# Designing a nanobody against a Veillonella DUF2154 protein

The target is a DUF2154 domain-containing protein from Veillonella, possibly just one domain of it.

Target sequence: MKNGVPEYDLEINQGDDFYRTIQFSMGDKPFDITDCTFRFGGRYNLSNKKLDFTGQVEVLDSHTIRLHIPNEVTGKLQANTDYKMPKKAYYDVQMIKDGYERRILQGVVNIYAGNAYKVAIDTK

The site spans strands bearing T37–F40, T54, Q56, Q94, I96, Y100 and E101, and loops bearing D35, C36, K49–L51, G55, D98 and G99. The binder was a 115-residue nanobody that began without a reliably modelled pose.

Starting sequence: QVQLVESGGALVQPGGSLRLSCAASGFTSPILAMRWYRQAPGKEREWVAGMNAGNGYTSYEDSVKGRFTISRDDARNTVYLQMNSLKPEDTAVYYCNVVSNEPYWGQGTQVTVSS

Predicted starting complex, target first:
């Protein structure tokens, strides 16, 4: 945890749909998120005022969300050509309820290149 | 570009009613939440009402429950705050807030409740 916010790093392949399921609890009980909505996005530089990309959040049930970044969004992400050197970005997920937003998850996004894969598909 | 334009603020007597409108345009990302805030002179901005854009859940600050109603029109481009049984304590600048890829704010509309 950093600043009281759980940290979890993400691995994203450029051009692929990205999914990650998250469950919420308070102590040993599930935390009810029925009336919440969520914002998911990232930036390449923490000093940026705006997000460089956004994802989607689906509420699956009263304590579970699924993060999703569609392949058309991941395909536009910056990536390095060296597969041993992923491009780093920084993301958070914010919970929105009533009059507040609270960061509930954050971390690094490691973005791996997929350009050759997309080029090989689009030949005719 | 995103624009939020509030309207409907006025001078009214105690017990009166007003409907505030917030016309939203220019959004290219999904709207997640729509909220109303207010700021009285010398006080911090406070949340008044909110609506979850996905499931329509609404919530209210305790002092306005039963008097204020947040809603949106069928076109989903305009957010309203119906304010009934207005009190002098409701005097404030009212701000529309819409959360999408980031939070956006209008410039505010003045509501004055005075006898």
């Amino acid at each position: 945890m950093k600043n009281g916010v759980p940290e979890y790093d993400l691995e994203i392949n450029q051009g692929d749909d990205f999914y990650r399921t998250i469950q919420f609890s308070m102590g040993d009980k599930p935390f009810d998120i029925t009336d919440c909505t969520f914002r998911f996005g990232g930036r390449y530089n923490l000093s940026n005022k705006k997000l460089d990309f956004t994802g989607q959040v689906e509420v699956l049930d009263s304590h579970t969300i699924r993060l999703h970044i569609p392949n058309e969004v991941t395909g536009k992400l910056q990536a390095n050509t060296d597969y041993k050197m992923p491009k780093k970005a920084y993301y958070d997920v914010q919970m929105i309820k009533d009059g507040y937003e609270r960061r509930i998850l954050q971390g690094v996004v490691n973005i791996y290149a997929g350009n050759a894969y997309k080029v090989a598909i689009d030949t005719k | 570009q995103v624009q939020l334009v509030e309207s409907g603020g006025a001078l009214v007597q105690p017990g009166g009613s007003l409907r505030l409108s917030c016309a939203a345009s220019g959004f290219t990302s999904p709207i997640l939440a729509m909220r109303w805030y207010r700021q009285a002179p010398g006080k911090e901005r406070e949340w008044v009402a909110g609506m979850n854009a996905g499931n329509g859940y609404t919530s209210y600050e305790d002092s306005v429950k039963g008097r204020f109603t947040i809603s949106r029109d069928d076109a989903r481009n305009t957010v309203y705050l119906q304010m009934n049984s207005l009190k002098p304590e409701d005097t404030a600048v009212y701000y529309c807030n819409v959360v999408s890829n980031e939070p956006y704010w209008g410039q505010g509309t003045q509501v004055t409740v005075s006898s």

Residues are numbered sequentially along each chain, not by an antibody scheme. All structures, and all gains or losses in binding, were computed rather than measured. Each variant was built on and compared with the parent sequence, the best design at that point.

1. With L32Y+S59K+N101Y introduced, the nanobody's predicted affinity fell. The substitutions put aromatic rings in CDR1 and CDR3 and a positive charge in CDR2. Neither parent nor variant had a dependable pose, so contacts could not explain the loss.

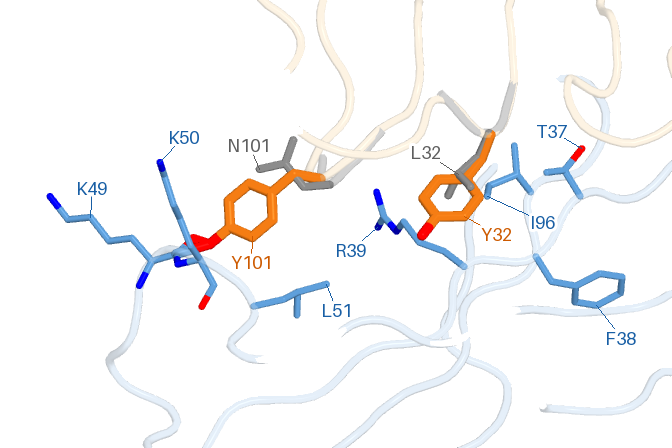
Binder L32Y and N101Y near target R39 and L51, with the old binder overlaid on the new pose (old side chains gray, new orange, target residues blue). Each close-up shows one of several predicted models, with close polar atoms joined by dashes; some don't hold up in repeat predictions, and the text doesn't count them.

2. On this prediction, R35I+N52H+Y57K would make binding weaker. CDR1 traded a charge for a hydrophobic side chain, while CDR2 gained histidine and lysine. The pose stayed uncertain, leaving the cause open.

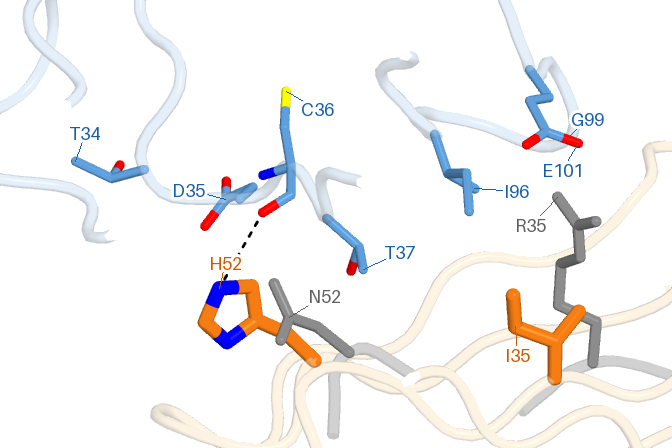
Binder R35I and N52H near target D35, T37 and E101.

3. The L32R variant was predicted to bind less tightly than the parent sequence. A long cation replaced a CDR1 leucine, again with no trustworthy contacts to interpret. The starting sequence remained the parent.

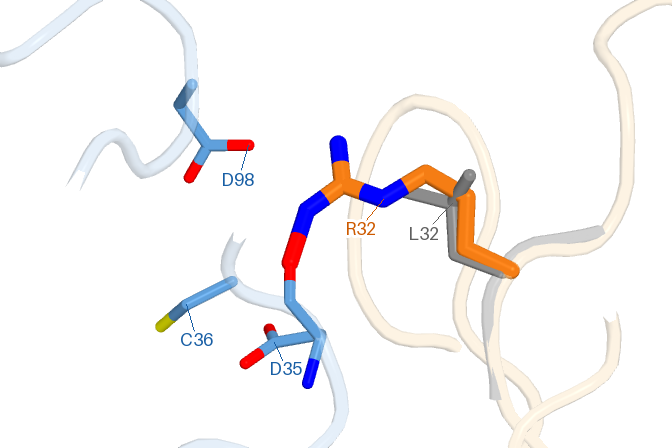
Binder L32R near target D35, C36 and D98, with the old binder overlaid on the new pose.

4. With N55S+E102D introduced, predicted affinity rose, and a pose emerged. The binder's S55, in CDR2, made no lasting contact, while its D102, in CDR3, grazed target R39, K50 and L51. A short acid may suit that basic patch, though neither substitution was tested alone. Both were carried forward.

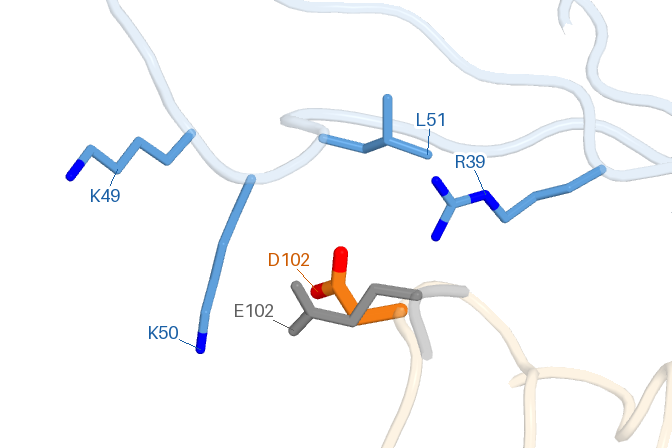
Binder E102D near target R39, K49, K50 and L51.

5. On this prediction, L32R+Y57G+S100T would weaken binding. In the parent, binder L32 lay against target R39, which binder S100 also brushed, and binder Y57 rested on target D35. The variant's pose was unreliable. Like-charge repulsion from arginine and the loss of the tyrosine ring were both plausible causes.

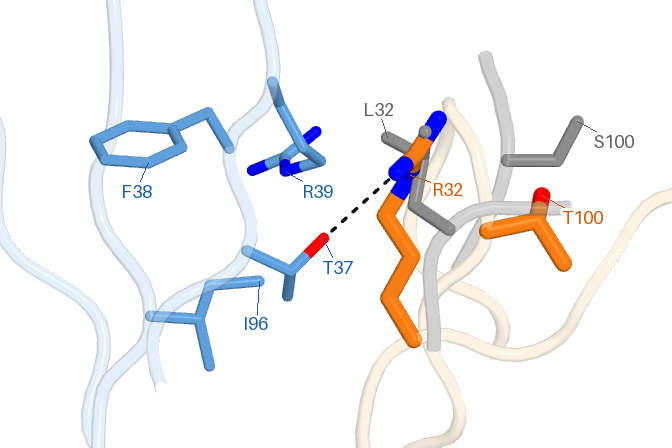
Binder L32R and S100T near target T37, R39 and I96.

6. The V99Y+N101E+D102F variant was predicted to bind far less tightly than its parent. In CDR3, V99 had skimmed target R39, I96 and E101, N101 had leaned on target T54, and D102 had sat by the basic patch. Adding two rings and moving the charge left no clear pose, and no single substitution could be blamed.

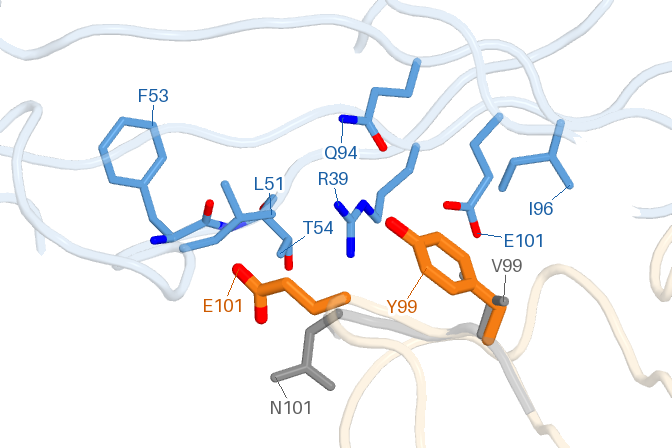
Binder V99Y and N101E near target R39, T54 and I96, overlaid on the earlier pose.

7. With L32Y introduced alone, predicted affinity dropped. The leucine's contact with target R39 gave way to an uncertain pose. Tyrosine can stack against arginine, but this parent apparently did not accommodate the larger side chain.

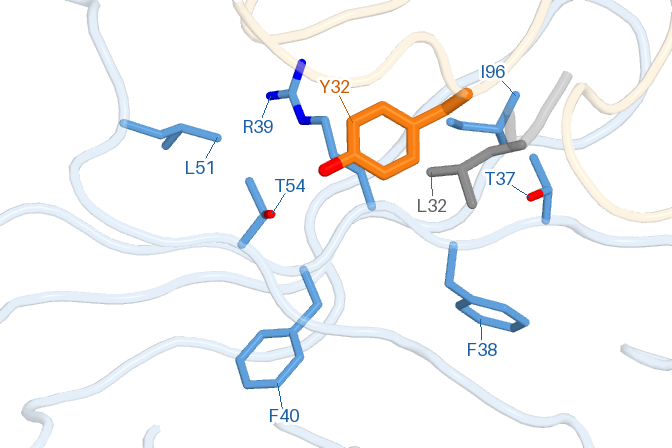
Binder L32Y near target F38, R39, F40 and T54.

8. On this prediction, D102A would make binding much weaker. The aspartate had only grazed target R39, K50 and L51, yet trimming it left the pose unresolved. Its charge probably mattered more than those light contacts implied, since electrostatic attraction needs no close packing.

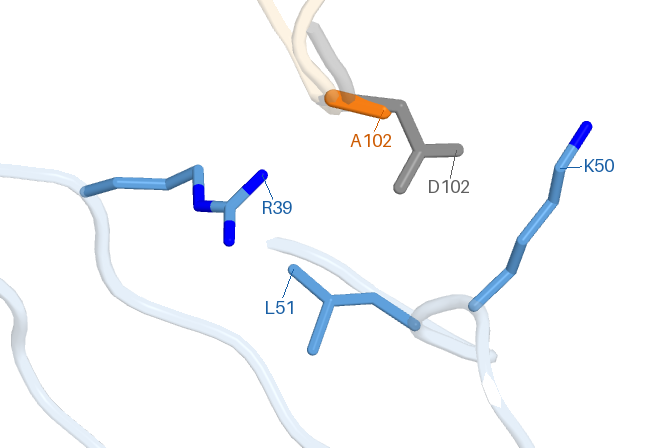
Binder D102A near target R39, K50 and L51, overlaid on the earlier pose.

9. The L32Q+S59T+D102E variant was predicted to bind much less tightly than the parent sequence. Binder L32 had lain against target R39, and binder S59 had hydrogen-bonded to target D98. No dependable pose remained. Glutamate kept the charge at 102, so that charge alone could not hold this variant in place.

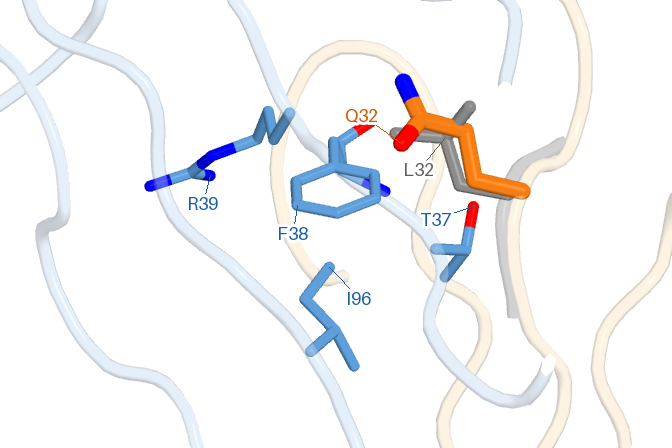
Binder L32Q near target T37, F38 and R39, overlaid on the earlier pose.

10. With P103Y introduced, predicted affinity rose. The CDR3 proline had scarcely reached target R39, whereas tyrosine packed against target R39 and E101 and hydrogen-bonded to Q94. A broad ring with a polar tip seemed well matched to these long polar side chains. This variant became the parent.

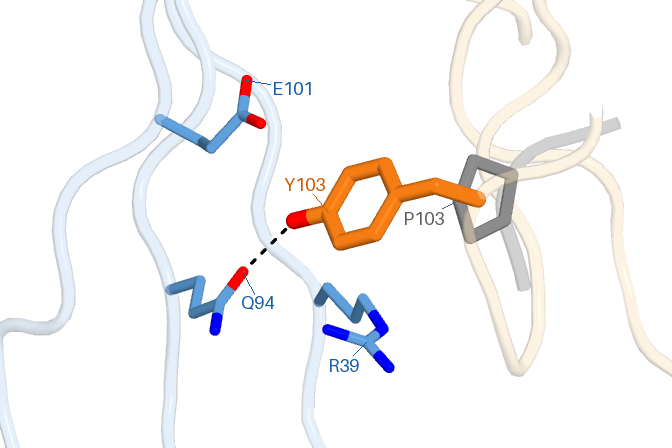
Binder P103Y near target R39, Q94 and E101.

11. On this prediction, N52Q would strengthen binding. Both amides at this CDR2 position hydrogen-bonded to the backbone of target D35 and packed against T37, so local contacts did not explain the gain. Elsewhere, binder R35 gained a hydrogen bond to the target's D98 backbone, while binder N101 lost a backbone hydrogen bond to target R39. Q52 was carried forward.

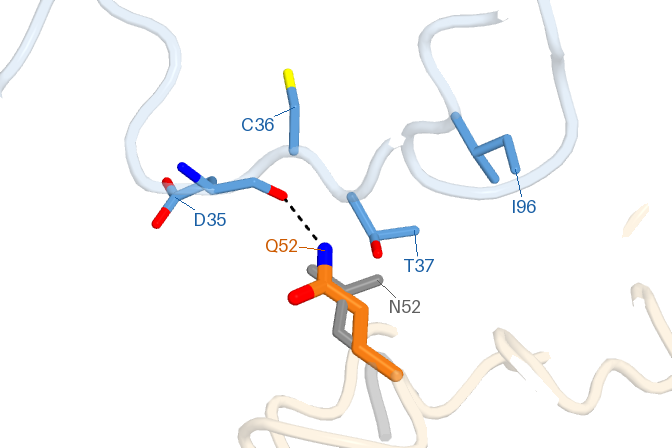
Binder N52Q near target D35, C36 and T37.

12. The V99P variant was predicted to bind far less tightly than its parent. Valine had lightly touched target R39 and I96, and with proline the pose became uncertain. Proline lacks a backbone NH and restricts the chain, so it may have distorted CDR3.

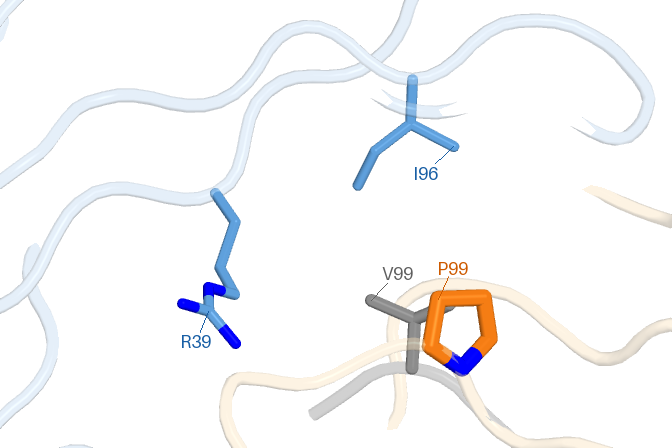
Binder V99P near target R39 and I96, overlaid on the earlier pose.

13. With S29F+D102F introduced, predicted affinity fell sharply, and no reliable pose survived. Binder S29 had only brushed target T54, but in this parent D102 packed against target K49 and K50, forming a salt bridge with K49. Losing the acid was a likely contributor, as with D102A.

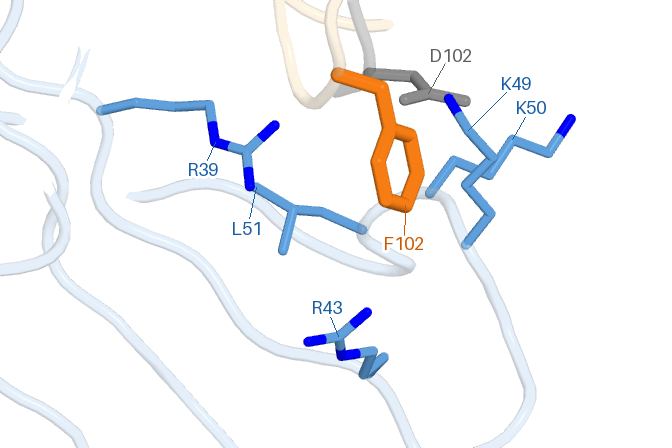
Binder D102F near target R39, K49 and K50, overlaid on the earlier pose.

14. On this prediction, S29F+Q52Y+Y103V would make binding far weaker. Rings replaced the binder serine beside target T54 and the amide bonded to target D35. Valine could not reproduce the hydrogen bond from binder Y103 to target Q94. The pose was unresolved, and the three effects could not be separated.

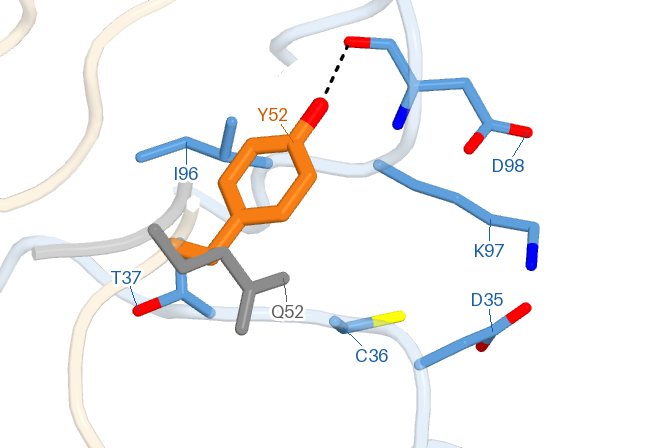
Binder Q52Y near target D35, T37 and I96.

15. The P30I+L32Y+Q52N variant was predicted to bind far more tightly than the parent sequence. Binder P30 had just reached target T54, whereas isoleucine packed along T54, G55 and Q56. Binder Y32 extended leucine's contact with target R39 to F38 and T54, and hydrogen-bonded to the backbone of F40 and G55. Binder N52 kept the target T37 contact but lacked the bond to D35.

Because L32Y alone had fared worse in an earlier parent, its value apparently depended on context. Perhaps replacing proline let CDR1 seat the ring. All three substitutions were carried forward.

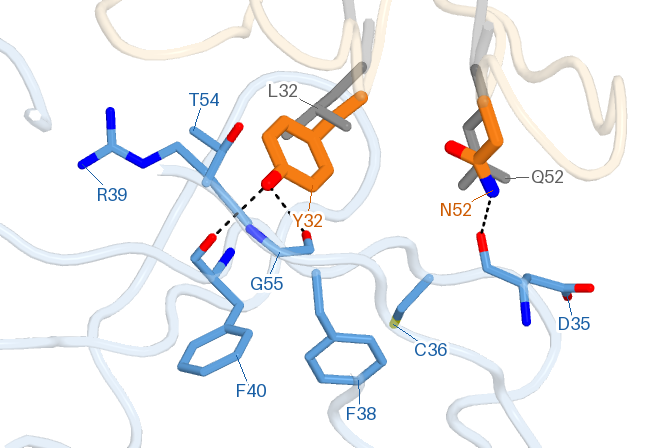
Binder L32Y and Q52N near target D35, R39, F40 and G55.

16. With I30P+Y32L+N52R introduced, predicted affinity dropped steeply. CDR1 shrank back to its earlier contacts with target T54 and R39. Binder R52 packed against target D35 and hydrogen-bonded to the backbone of T34 and D35, but binder Y57 and V99 lost their packing on target D35 and I96, respectively. The new bonds apparently could not offset the losses.

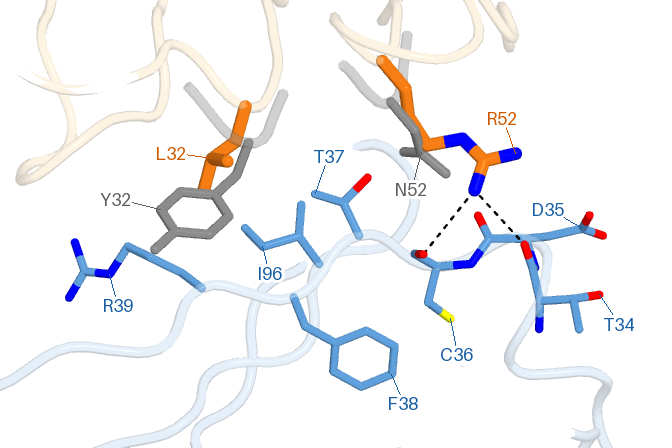
Binder Y32L and N52R near target T34, D35 and R39.

17. On this prediction, Y57I+V99Y would weaken binding greatly. Binder Y57 had rested on target D35, and binder V99 on target I96. The variant had no dependable pose. Tyrosine may have been too bulky at 99, although it was never tried there alone.

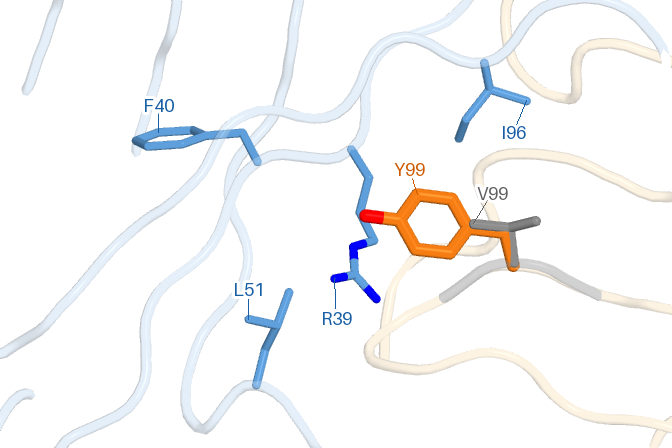
Binder V99Y near target R39, L51 and I96, overlaid on the earlier pose.

18. The S29H+N101L+Y104H variant was predicted to bind far less tightly than its parent. Binder H29 turned a light touch on target T54 into a hydrogen bond. Binder L101 kept asparagine's packing and backbone pairing with target L51, adding packing on F53 and T54 and a backbone hydrogen bond to R39. However, binder H104 lost tyrosine's slight contact with target K50, and binder R35 lost its bond to the target's D98 backbone. These mixed changes did not readily explain so large a drop.

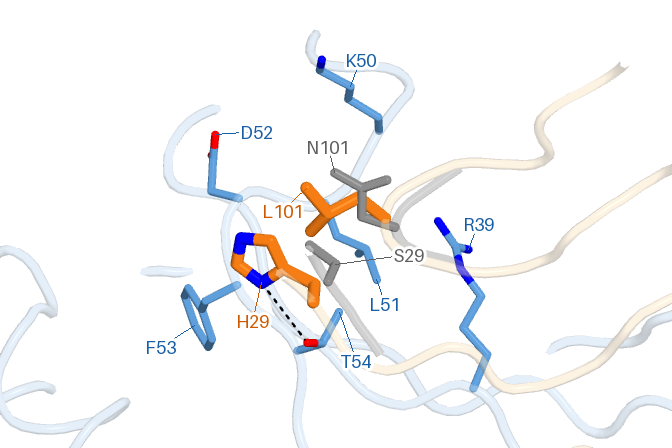
Binder S29H and N101L near target L51, F53 and T54.

The best design was variant 15, which differed from the start by P30I+L32Y+N55S+E102D+P103Y. It had a confidently modelled interface and far stronger predicted binding than the starting sequence.

Final sequence: QVQLVESGGALVQPGGSLRLSCAASGFTSIIYAMRWYRQAPGKEREWVAGMNAGSGYTSYEDSVKGRFTISRDDARNTVYLQMNSLKPEDTAVYYCNVVSNDYYWGQGTQVTVSS

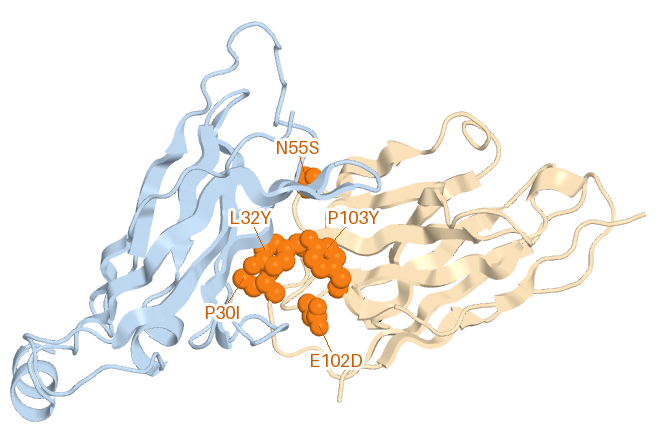
The final complex, with the target pale blue, the binder pale orange and side chains that differ from the start as orange spheres.

For this target, the predictions favored a CDR1 pairing hydrophobic I30, along target T54–Q56, with Y32, whose ring and hydroxyl can supply packing and backbone hydrogen bonds. In CDR3, they favored compact V99 against target I96, acidic D102 beside target K50, and Y103 reaching target Q94 and E101. Binder N101 paired with the target's L51 backbone.

In CDR2, the favored designs kept an amide at 52 against target T37, the Y57 ring on target D35, and the S59 hydroxyl bonded to target D98. Binder R35 formed a salt bridge with target E101 and a hydrogen bond to the D98 backbone, while framework Y37 and W47 engaged the target's D98–G99 loop.

The predictions disfavored removing the acid at binder position 102, proline at 99 and arginine at 32. Bulky residues at 29, 52 and 99 also fared poorly, though only ever alongside other substitutions. Extra contacts alone did not guarantee better predicted binding.